An antibody Fv against a PadR family regulator

The surface this antibody covers runs from a helix rich in charged side chains, across a pair of strands, to an acidic loop. It belongs to a PadR family transcriptional regulator from Luedemannella. All structures and binding outcomes here come from computation, with nothing measured in an assay.

Target sequence: MDTTQLLKGVLDLAVLAVLRDEDGYGYDILRRLRSSGLEEVGDASVYGTLRRLFQAGYLTTYVVPSEEGPHRKYYALNAAGRSQLATSGKVWRAFATTMDTILAERGATT

Starting Fv: VH: EVQLVESGGGLVQPGGSLRLSCAASGYTFTFRDMHWVRQAPGKGLEWVARVDPESGKTSYNQKFKGRFTLSVDNSKNTAYLQMNSLRAEDTAVYYCARHPIMWWGQGTLVTVSS VL: DIQMTQSPSSLSASVGDRVTITCRSSQSISYKNYKPALHWYQQKPGKAPKLLIYTVDRLKSGVPSRFSGSGSGTDFTLTISSLQPEDFATYFCSQQYTTPITFGQGTKVEIK

Modelled complex:
């Protein structure tokens, strides 16, 4: 199993968490995810996730000027998005704890 | 967290030059544009310029007509404002601010006086 | 360039009062159905400006809920629902829709 398959389950949560920390535009969010250790995440995955979260009612958007070319489209969490992050974060932490317990061997190392 | 520290302000004669610095920390420097904004004593805020540290691309308030040049040194997480041909009306506190102008430094005073 | 005009230039109010400051842009700063890039800042003497509200009505994290923003088109409003001693300061609006980025001339809020 590669990290791409792991990402399928958690990318929504990761994008919500990045946006909780600071509003961002697509390329900005991609760079912040990669800088946090999700180095295999691609453009299409981030933009698809943003579209899905926006359609689900978790995000608002605004535009900010760019020196050349089109204005940048920024994404921000709304109240529903902050609630969804809190809920999904709890689910993830419970899941991660369970998986750590299952993966732990009696007297195991590494 | 995000911290911006300006330096390089001081007293300069009309026609002189000065280079301001803005040292950034608490985020990845190349991920966000840096702005300079000034405030003359007792006056409002005036946008000066911006730079994209990733590309080096800049935009300027045309009021300054090439007297000011904004640059970056990404190895030092620092933006620079080179100010030339200074005039008395350039006397102000100069702030750096990070895009989308949510974080500000404490400012550095530039005084242009004979 | 887009000029930002604030009203009033100054006001005096008592602790607990509702305060309203208006900001008018010289032209529309809307793009499609997005919220305008209209921001509000607070500045105390000798200090850097501090962001309160961005995109018309979104509070920056850590800003008290007594601050609110509203408006559309060319007319925007900052409201302080119950003025506190720490709120007397100068308030600026800003448009960041297009360059040059421009600021209102400021509104000084003084305590009676």
């Amino acid at each position: 199993m590669d990290t791409t398959q792991l990402l399928k389950g958690v990318l929504d949560l990761a994008v919500l968490a990045v946006l909780r920390d600071e509003d961002g535009y697509g390329y900005d969010i991609l760079r912040r995810l990669r800088s946090s250790g999700l180095e295999e995440v691609g453009d299409a995955s981030v933009y698809g996730t943003l579209r899905r979260l926006f359609q689900a009612g978790y995000l608002t958007t605004y535009v900010v000027p760019s020196e050349e070319g089109p204005h940048r489209k920024y994404y921000a969490l709304n109240a529903a998005g902050r609630s969804q992050l809190a809920t999904s974060g709890k689910v993830w932490r419970a899941f991660a704890t369970t998986m750590d317990t299952i993966l732990a061997e009696r007297g195991a190392t590494t | 967290e995000v911290q911006l520290v300006e330096s390089g302000g001081g007293l300069v004669q009309p026609g002189g030059s000065l280079r301001l610095s803005c040292a950034a920390s608490g985020y990845t420097f190349t991920f966000r544009d840096m702005h300079w904004v000034r405030q003359a004593p007792g006056k409002g805020l005036e946008w000066v310029a911006r730079v994209d540290p990733e590309s080096g691309k800049t935009s300027y308030n045309q009021k300054f007509k090439g007297r000011f040049t904004l640059s970056v040194d990404n190895s030092k997480n620092t933006a620079y404002l080179q100010m030339n041909s200074l005039r008395a009306e350039d006397t102000a506190v100069y702030y750096c601010a990070r895009h989308p102008i949510m974080w500000w430094g404490q400012g550095t005073l530039v005084t242009v006086s004979s | 360039d887009i000029q930002m005009t604030q009203s009033p230039s100054s006001l005096s109010a008592s602790v607990g009062d509702r305060v309203t400051i208006t900001c008018r842009s010289s032209q529309s700063i809307s793009y499609k159905n997005y919220k305008p890039a209209l921001h509000w800042y607070q500045q105390k003497p000798g200090k850097a400006p501090k962001l309160l509200i961005y995109t018309v009505d979104r509070l920056k994290s850590g800003v008290p809920s007594r601050f609110s923003g509203s408006g559309s088109g060319t007319d925007f409003t900052l409201t302080i629902s119950s003025l506190q001693p720490e709120d007397f300061a100068t308030y600026f609006c800003s448009q960041q829709y297009t360059t040059p980025i421009t600021f209102g001339q400021g509104t000084k809020v003084e305590i009676k």

Numbering is sequential along each chain. Antibody residues carry a VH or VL label, and all others are the target's. Each design is built from, and compared with, the best one so far, called the parent sequence.

What happens with VH R32H in CDR-H1 and VL Y34D in CDR-L1? Prediction: affinity is about the same. VH Arg32 forms salt bridges with Glu22 and Asp28, which histidine only grazes. VL Asp34 gives up the tyrosine's contact with Lys73 but hydrogen-bonds to Thr61, so gains and losses may cancel.

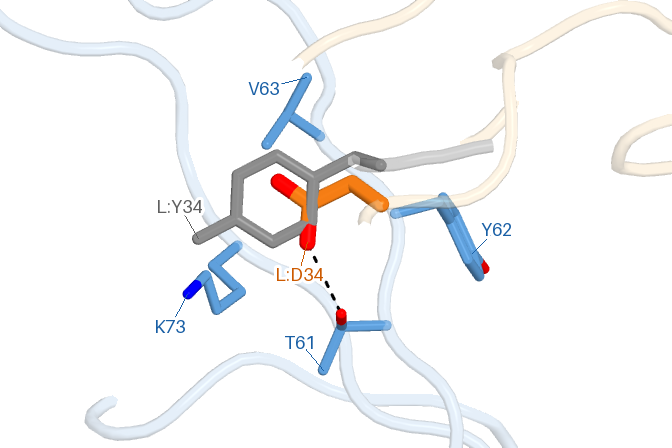
VL Y34D beside Thr61, Val63 and Lys73, with the old side chain gray, the new one orange and target residues blue. In every panel, a dashed line is a polar contact in that particular model; some don't hold up in repeat predictions, and the text doesn't count them.

How does VH R50Q, in CDR-H2, fare? Prediction: the modelled interface is no better or worse. Glutamine lies against Glu67 as the arginine does and adds a hydrogen bond to it. A positive charge seems dispensable here.

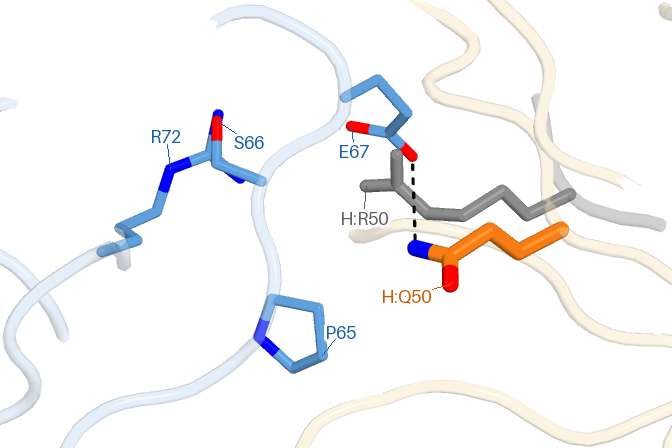
VH R50Q with Ser66, Glu67 and Arg72.

What about VH R32I and R50G with VL Y31N in CDR-L1? Prediction: affinity is far lower, and the model cannot place the antibody reliably. The substitutions remove the arginines facing Glu22, Asp28 and Glu67, plus the ring resting on Val63. Their individual costs cannot be separated.

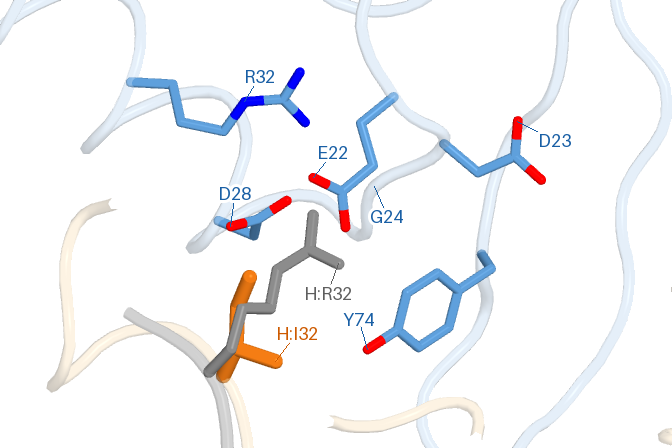
VH R32I overlaid on the parent pose, near Glu22, Asp28 and target Arg32.

Next, what do VH F31W in CDR-H1, E54Y in CDR-H2 and R98H in CDR-H3 do? Prediction: the modelled interface deteriorates sharply, leaving no dependable pose. In the parent, VH Phe31 lies on the helix at target Arg31, Arg32 and Ser35, VH Glu54 pairs with Arg31, and VH Arg98 pairs with Glu22. Losing those charge pairs or enlarging the ring could each contribute.

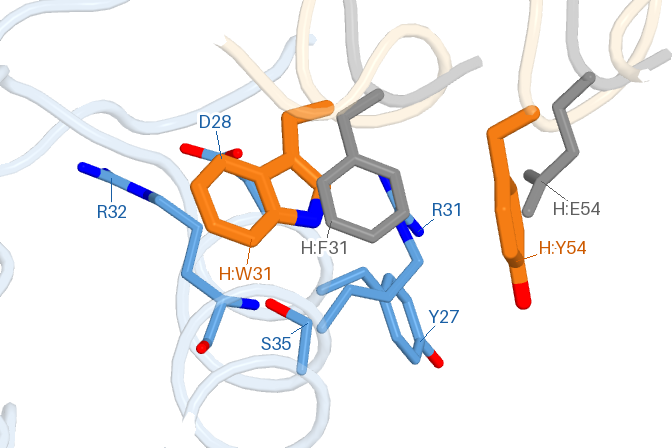
VH F31W and E54Y with Tyr27, Arg31 and Ser35.

What follows from VH F31D with VL Y31G? Prediction: affinity falls steeply, and the binding mode is uncertain. Aspartate might seem suited to the helix's arginines, but this design removes the aromatic packing on both the helix and Val63.

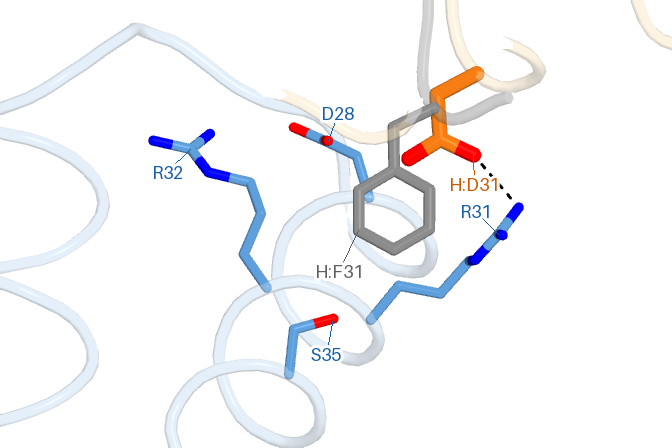
VH F31D near target Asp28, Arg31 and Arg32.

And VH F31K alone? Prediction: affinity is much lower, with no trustworthy placement. This single change shows that the position matters. A ring can lie along the hydrocarbon stems of target Arg31 and Arg32, whereas lysine probably packs less well and brings a like charge.

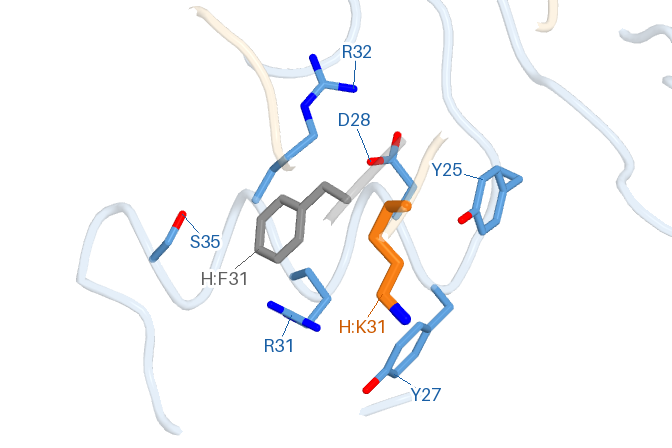
VH F31K among target Tyr27, Arg31, Arg32 and Ser35.

What is the effect of VL K32D and Y34V, both in CDR-L1? Prediction: affinity stays roughly level. VL position 32 has no lasting contact with either side chain. Valine keeps the contact with Val63 while losing Thr61 and Lys73, suggesting that the full tyrosine is not required.

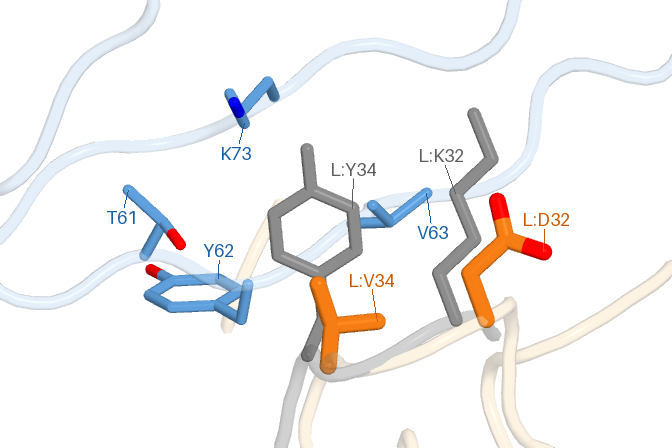
VL Y34V and K32D with Thr61, Val63 and Lys73.

How about VH D52E in CDR-H2? Prediction: the modelled interface is essentially unchanged in quality. The aspartate has no stable partner, while the longer glutamate reaches Arg72. That salt bridge brings no clear benefit, perhaps because water competes for both charges.

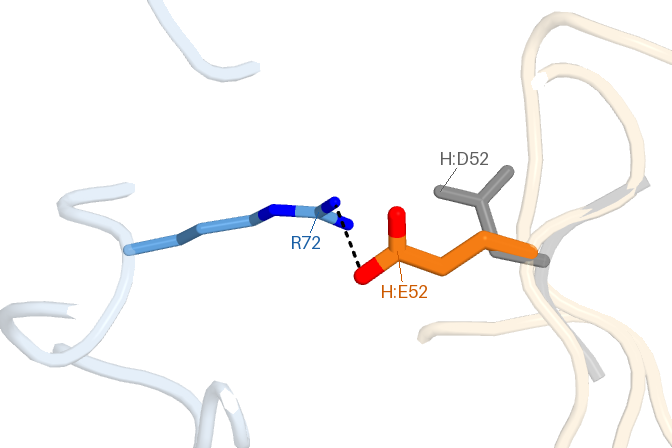
VH D52E and Arg72.

What comes of VH D33E in CDR-H1 with VL Y31I? Prediction: affinity is comparable to the parent's. The glutamate only brushes Arg72, and isoleucine takes over the tyrosine's packing on Val63. A branched hydrophobic side chain appears adequate there, even though VL Tyr97 loses His71.

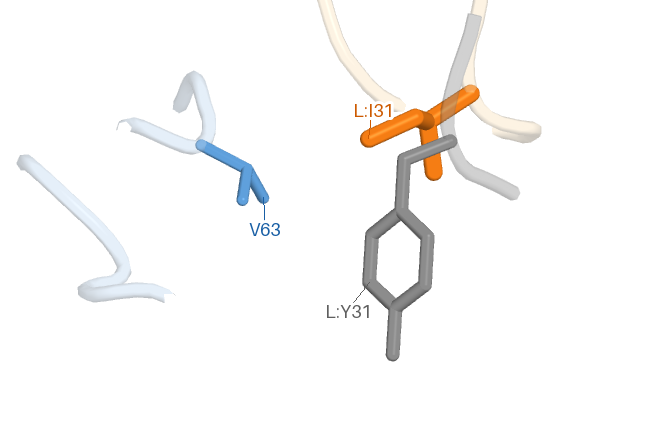
VL Y31I and Val63.

What if VH R50T joins VL T55S in CDR-L2 and T98V in CDR-L3? Prediction: affinity is lower, and the pose is unreliable. In the parent these positions meet Glu67, Tyr62 and, marginally, Pro65. Shorter side chains at the first two may fall short of their partners, though neither is tested alone.

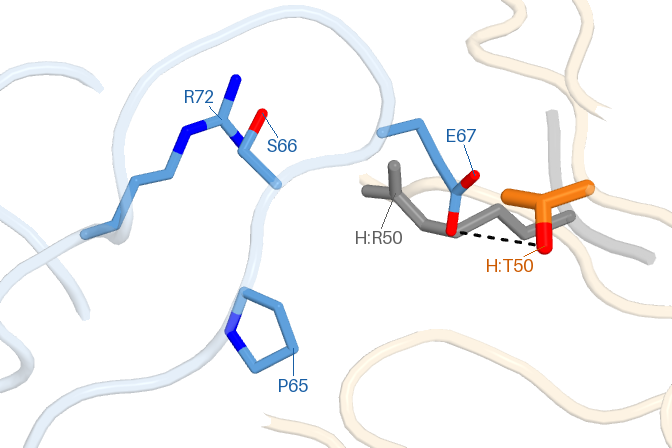
VH R50T near Pro65, Glu67 and Arg72.

What does VL T99R do in CDR-L3? Prediction: affinity is higher, and this design becomes the parent sequence. Threonine makes no persistent contact, but arginine packs against Glu68 and forms a hydrogen bond with it involving the backbone. A long, positive side chain plausibly suits this acidic loop. The pose also shifts, moving VL Tyr31 from Val63 to Pro65.

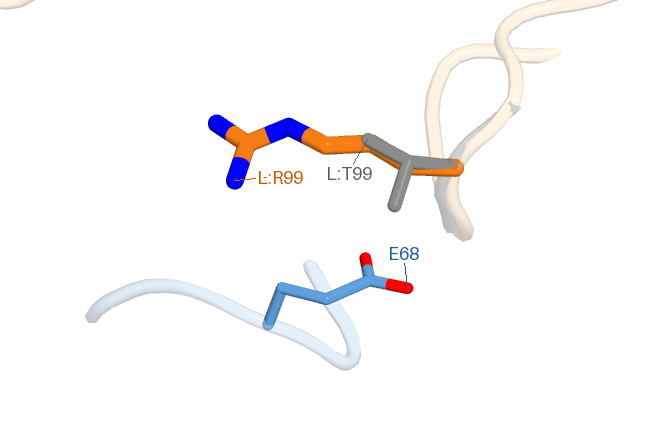
VL T99R and Glu68, with the earlier antibody overlaid on the new pose.

How do VH R98S and VL Y31L and Y34P fare together? Prediction: the modelled interface deteriorates badly, and no pose is convincing. Serine cannot form the salt bridge to Glu22, and the tyrosines covering Pro65, His71 and Val63 are gone. Proline may also distort CDR-L1.

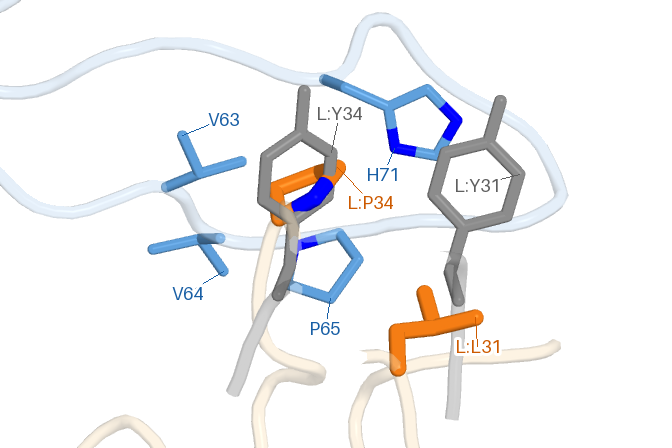
VL Y34P and Y31L overlaid on the parent pose, near Val63, Pro65 and His71.

What about VH R32W with VL P36A in CDR-L1? Prediction: affinity drops heavily, with the antibody's position left in doubt. Tryptophan puts a bulky, neutral ring where arginine pairs with Glu22 and Asp28. VL Pro36 hardly contacts Pro65, but it may help shape its own loop, so either substitution could be responsible.

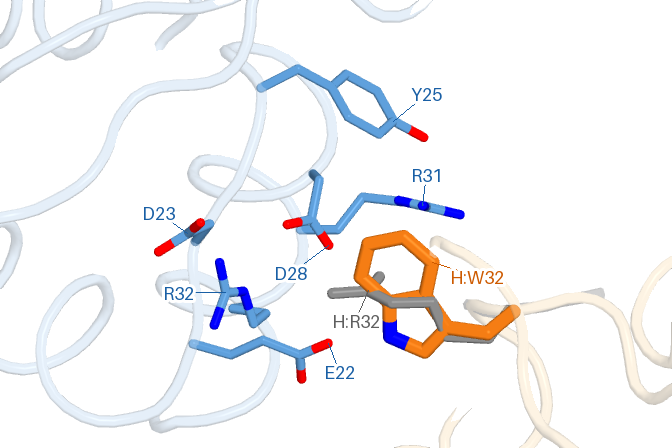
VH R32W with Glu22, Asp23 and Asp28.

What results from VL Y31L and Y34F plus VL R58S in CDR-L2? Prediction: affinity is lower. In a shifted pose, leucine sits on Val63 and phenylalanine spreads across Thr61, Tyr62, Val63 and Lys73. Serine, however, loses the arginine's hydrogen bond to Thr60 and packing on Tyr62, and framework residue VL Tyr54 lets go of Asp23 and Tyr62. These losses may outweigh the broader packing.

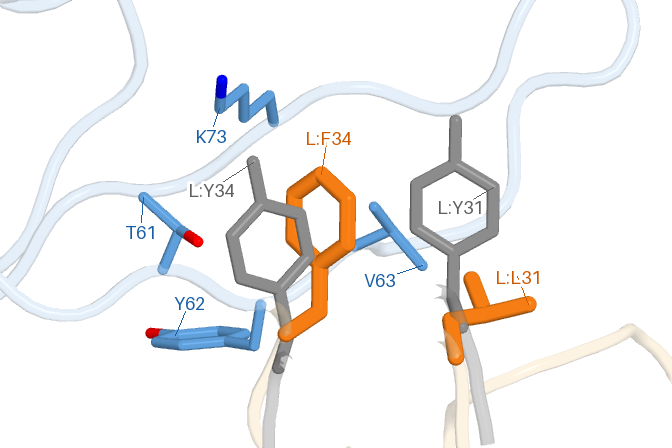
VL Y34F and Y31L near Thr61, Tyr62, Val63 and Lys73, with the parent overlaid on the variant's pose.

What happens when VH F31S and R32H accompany VH P100E in CDR-H3? Prediction: affinity is far lower despite several new polar contacts. Serine and histidine hydrogen-bond to Asp28, and glutamate reaches Arg72 and Tyr74, where proline had no firm contact. But the pose moves, and the ring's helix packing, VH Arg32's salt bridges and VL Arg99's hold on Glu68 all disappear. The new bonds seem poor compensation.

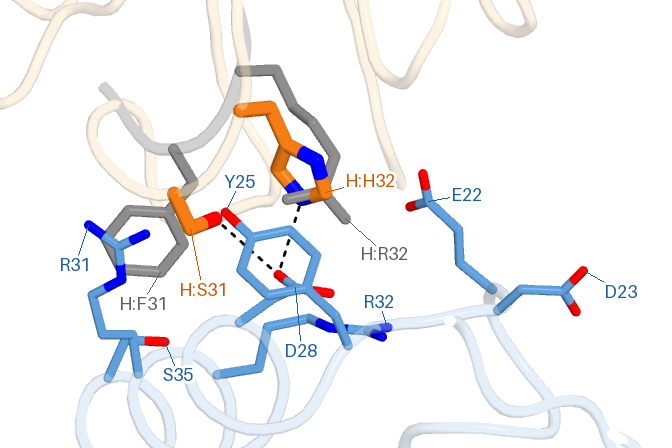
VH F31S and R32H with Glu22, Tyr25, Asp28 and Arg31.

What is the effect of VL R58L with the reversion VL R99T? Prediction: the modelled interface deteriorates. Leucine keeps the packing on Tyr62 but cannot hydrogen-bond to Thr60. As the pose shifts, threonine contacts Glu67 in place of the arginine's Glu68. Undoing the earlier gain could explain the result, so the leucine's own cost is unclear.

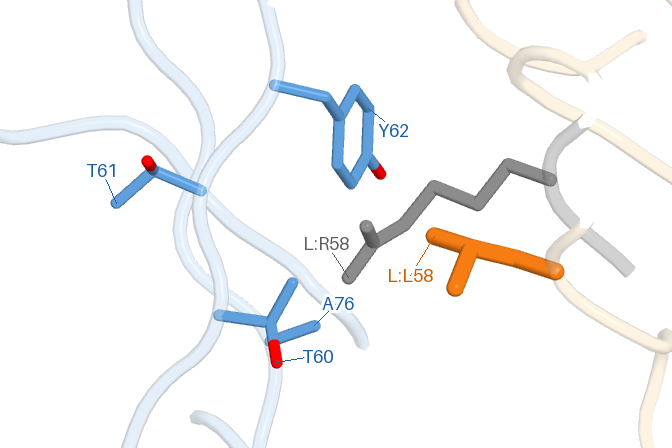
VL R58L with Thr60, Tyr62 and Ala76.

How do VH K57R in CDR-H2, VH P100S and VL A37L in CDR-L1 work out? Prediction: affinity is higher, and all three enter the parent sequence. Leucine packs on Val64 and Pro65, which alanine scarcely reaches. VH Arg57 rests against Glu68, where the lysine had lost contact, and VH Arg50 gains a salt bridge to Glu68. VH Ser100 makes no steady contact. Fuller hydrophobic packing and closer engagement of the acidic loop may both help.

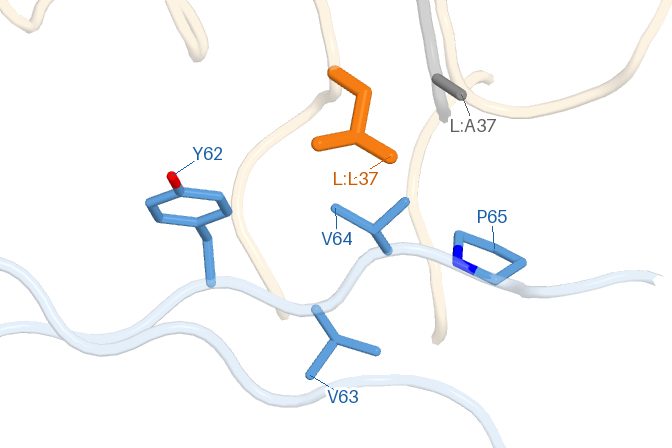
VL A37L with Tyr62, Val64 and Pro65.

What do VL T55N and T98H bring? Prediction: the modelled interface improves, and both are kept. Asparagine packs on Tyr62 as threonine did, and VL position 98 has no stable contact before or after, so local contacts do not explain the gain. Elsewhere, VH Arg50 picks up a salt bridge to Glu67, a possible indirect contribution.

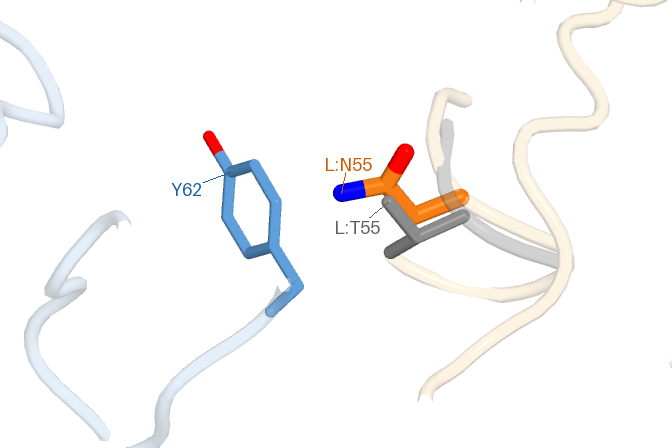
VL T55N and Tyr62.

That design is the best overall, with a confidently modelled interface and a predicted affinity far higher than the starting antibody's. It carries VH K57R and P100S, and VL A37L, T55N, T98H and T99R.

Final Fv: VH: EVQLVESGGGLVQPGGSLRLSCAASGYTFTFRDMHWVRQAPGKGLEWVARVDPESGRTSYNQKFKGRFTLSVDNSKNTAYLQMNSLRAEDTAVYYCARHSIMWWGQGTLVTVSS VL: DIQMTQSPSSLSASVGDRVTITCRSSQSISYKNYKPLLHWYQQKPGKAPKLLIYNVDRLKSGVPSRFSGSGSGTDFTLTISSLQPEDFATYFCSQQYHRPITFGQGTKVEIK

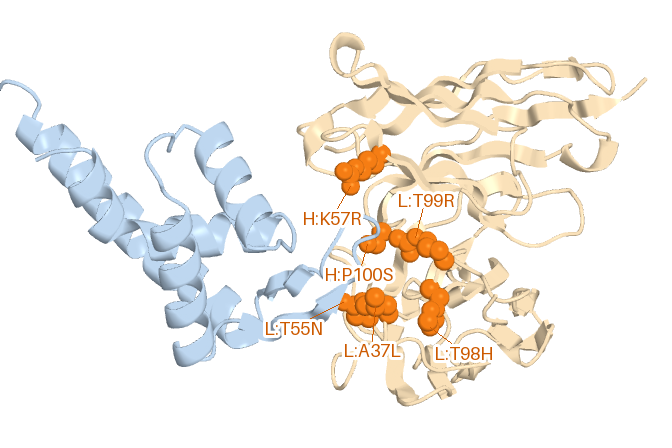
The final complex, with the target pale blue, the antibody pale orange and side chains that differ from the start as orange spheres.

At the helix, the predictions favor phenylalanine at VH 31 against target Arg31, Arg32 and Ser35, supported by VH Glu54 pairing with Arg31. They also favor keeping VH Arg32 and Arg98 opposite Glu22 and Asp28, although the evidence comes from combined substitutions and histidine at VH 32 is tolerated once.

At the acidic loop, they favor long, positive side chains. VL Arg99, which ends up paired with Glu67, has the clearest support, joined by VH Arg50 and Arg57. Along the strands, they favor hydrophobic packing on Tyr62, Val63 and Val64 from VL Tyr31, Tyr34 and Leu37, with some latitude at the tyrosines, and hydrogen bonds from VL Tyr54 and Arg58.

The predictions argue against replacing VH Phe31, especially with lysine, and against shortening VL Arg58 or removing several established contacts at once. An added hydrogen bond or salt bridge does not by itself ensure higher predicted affinity.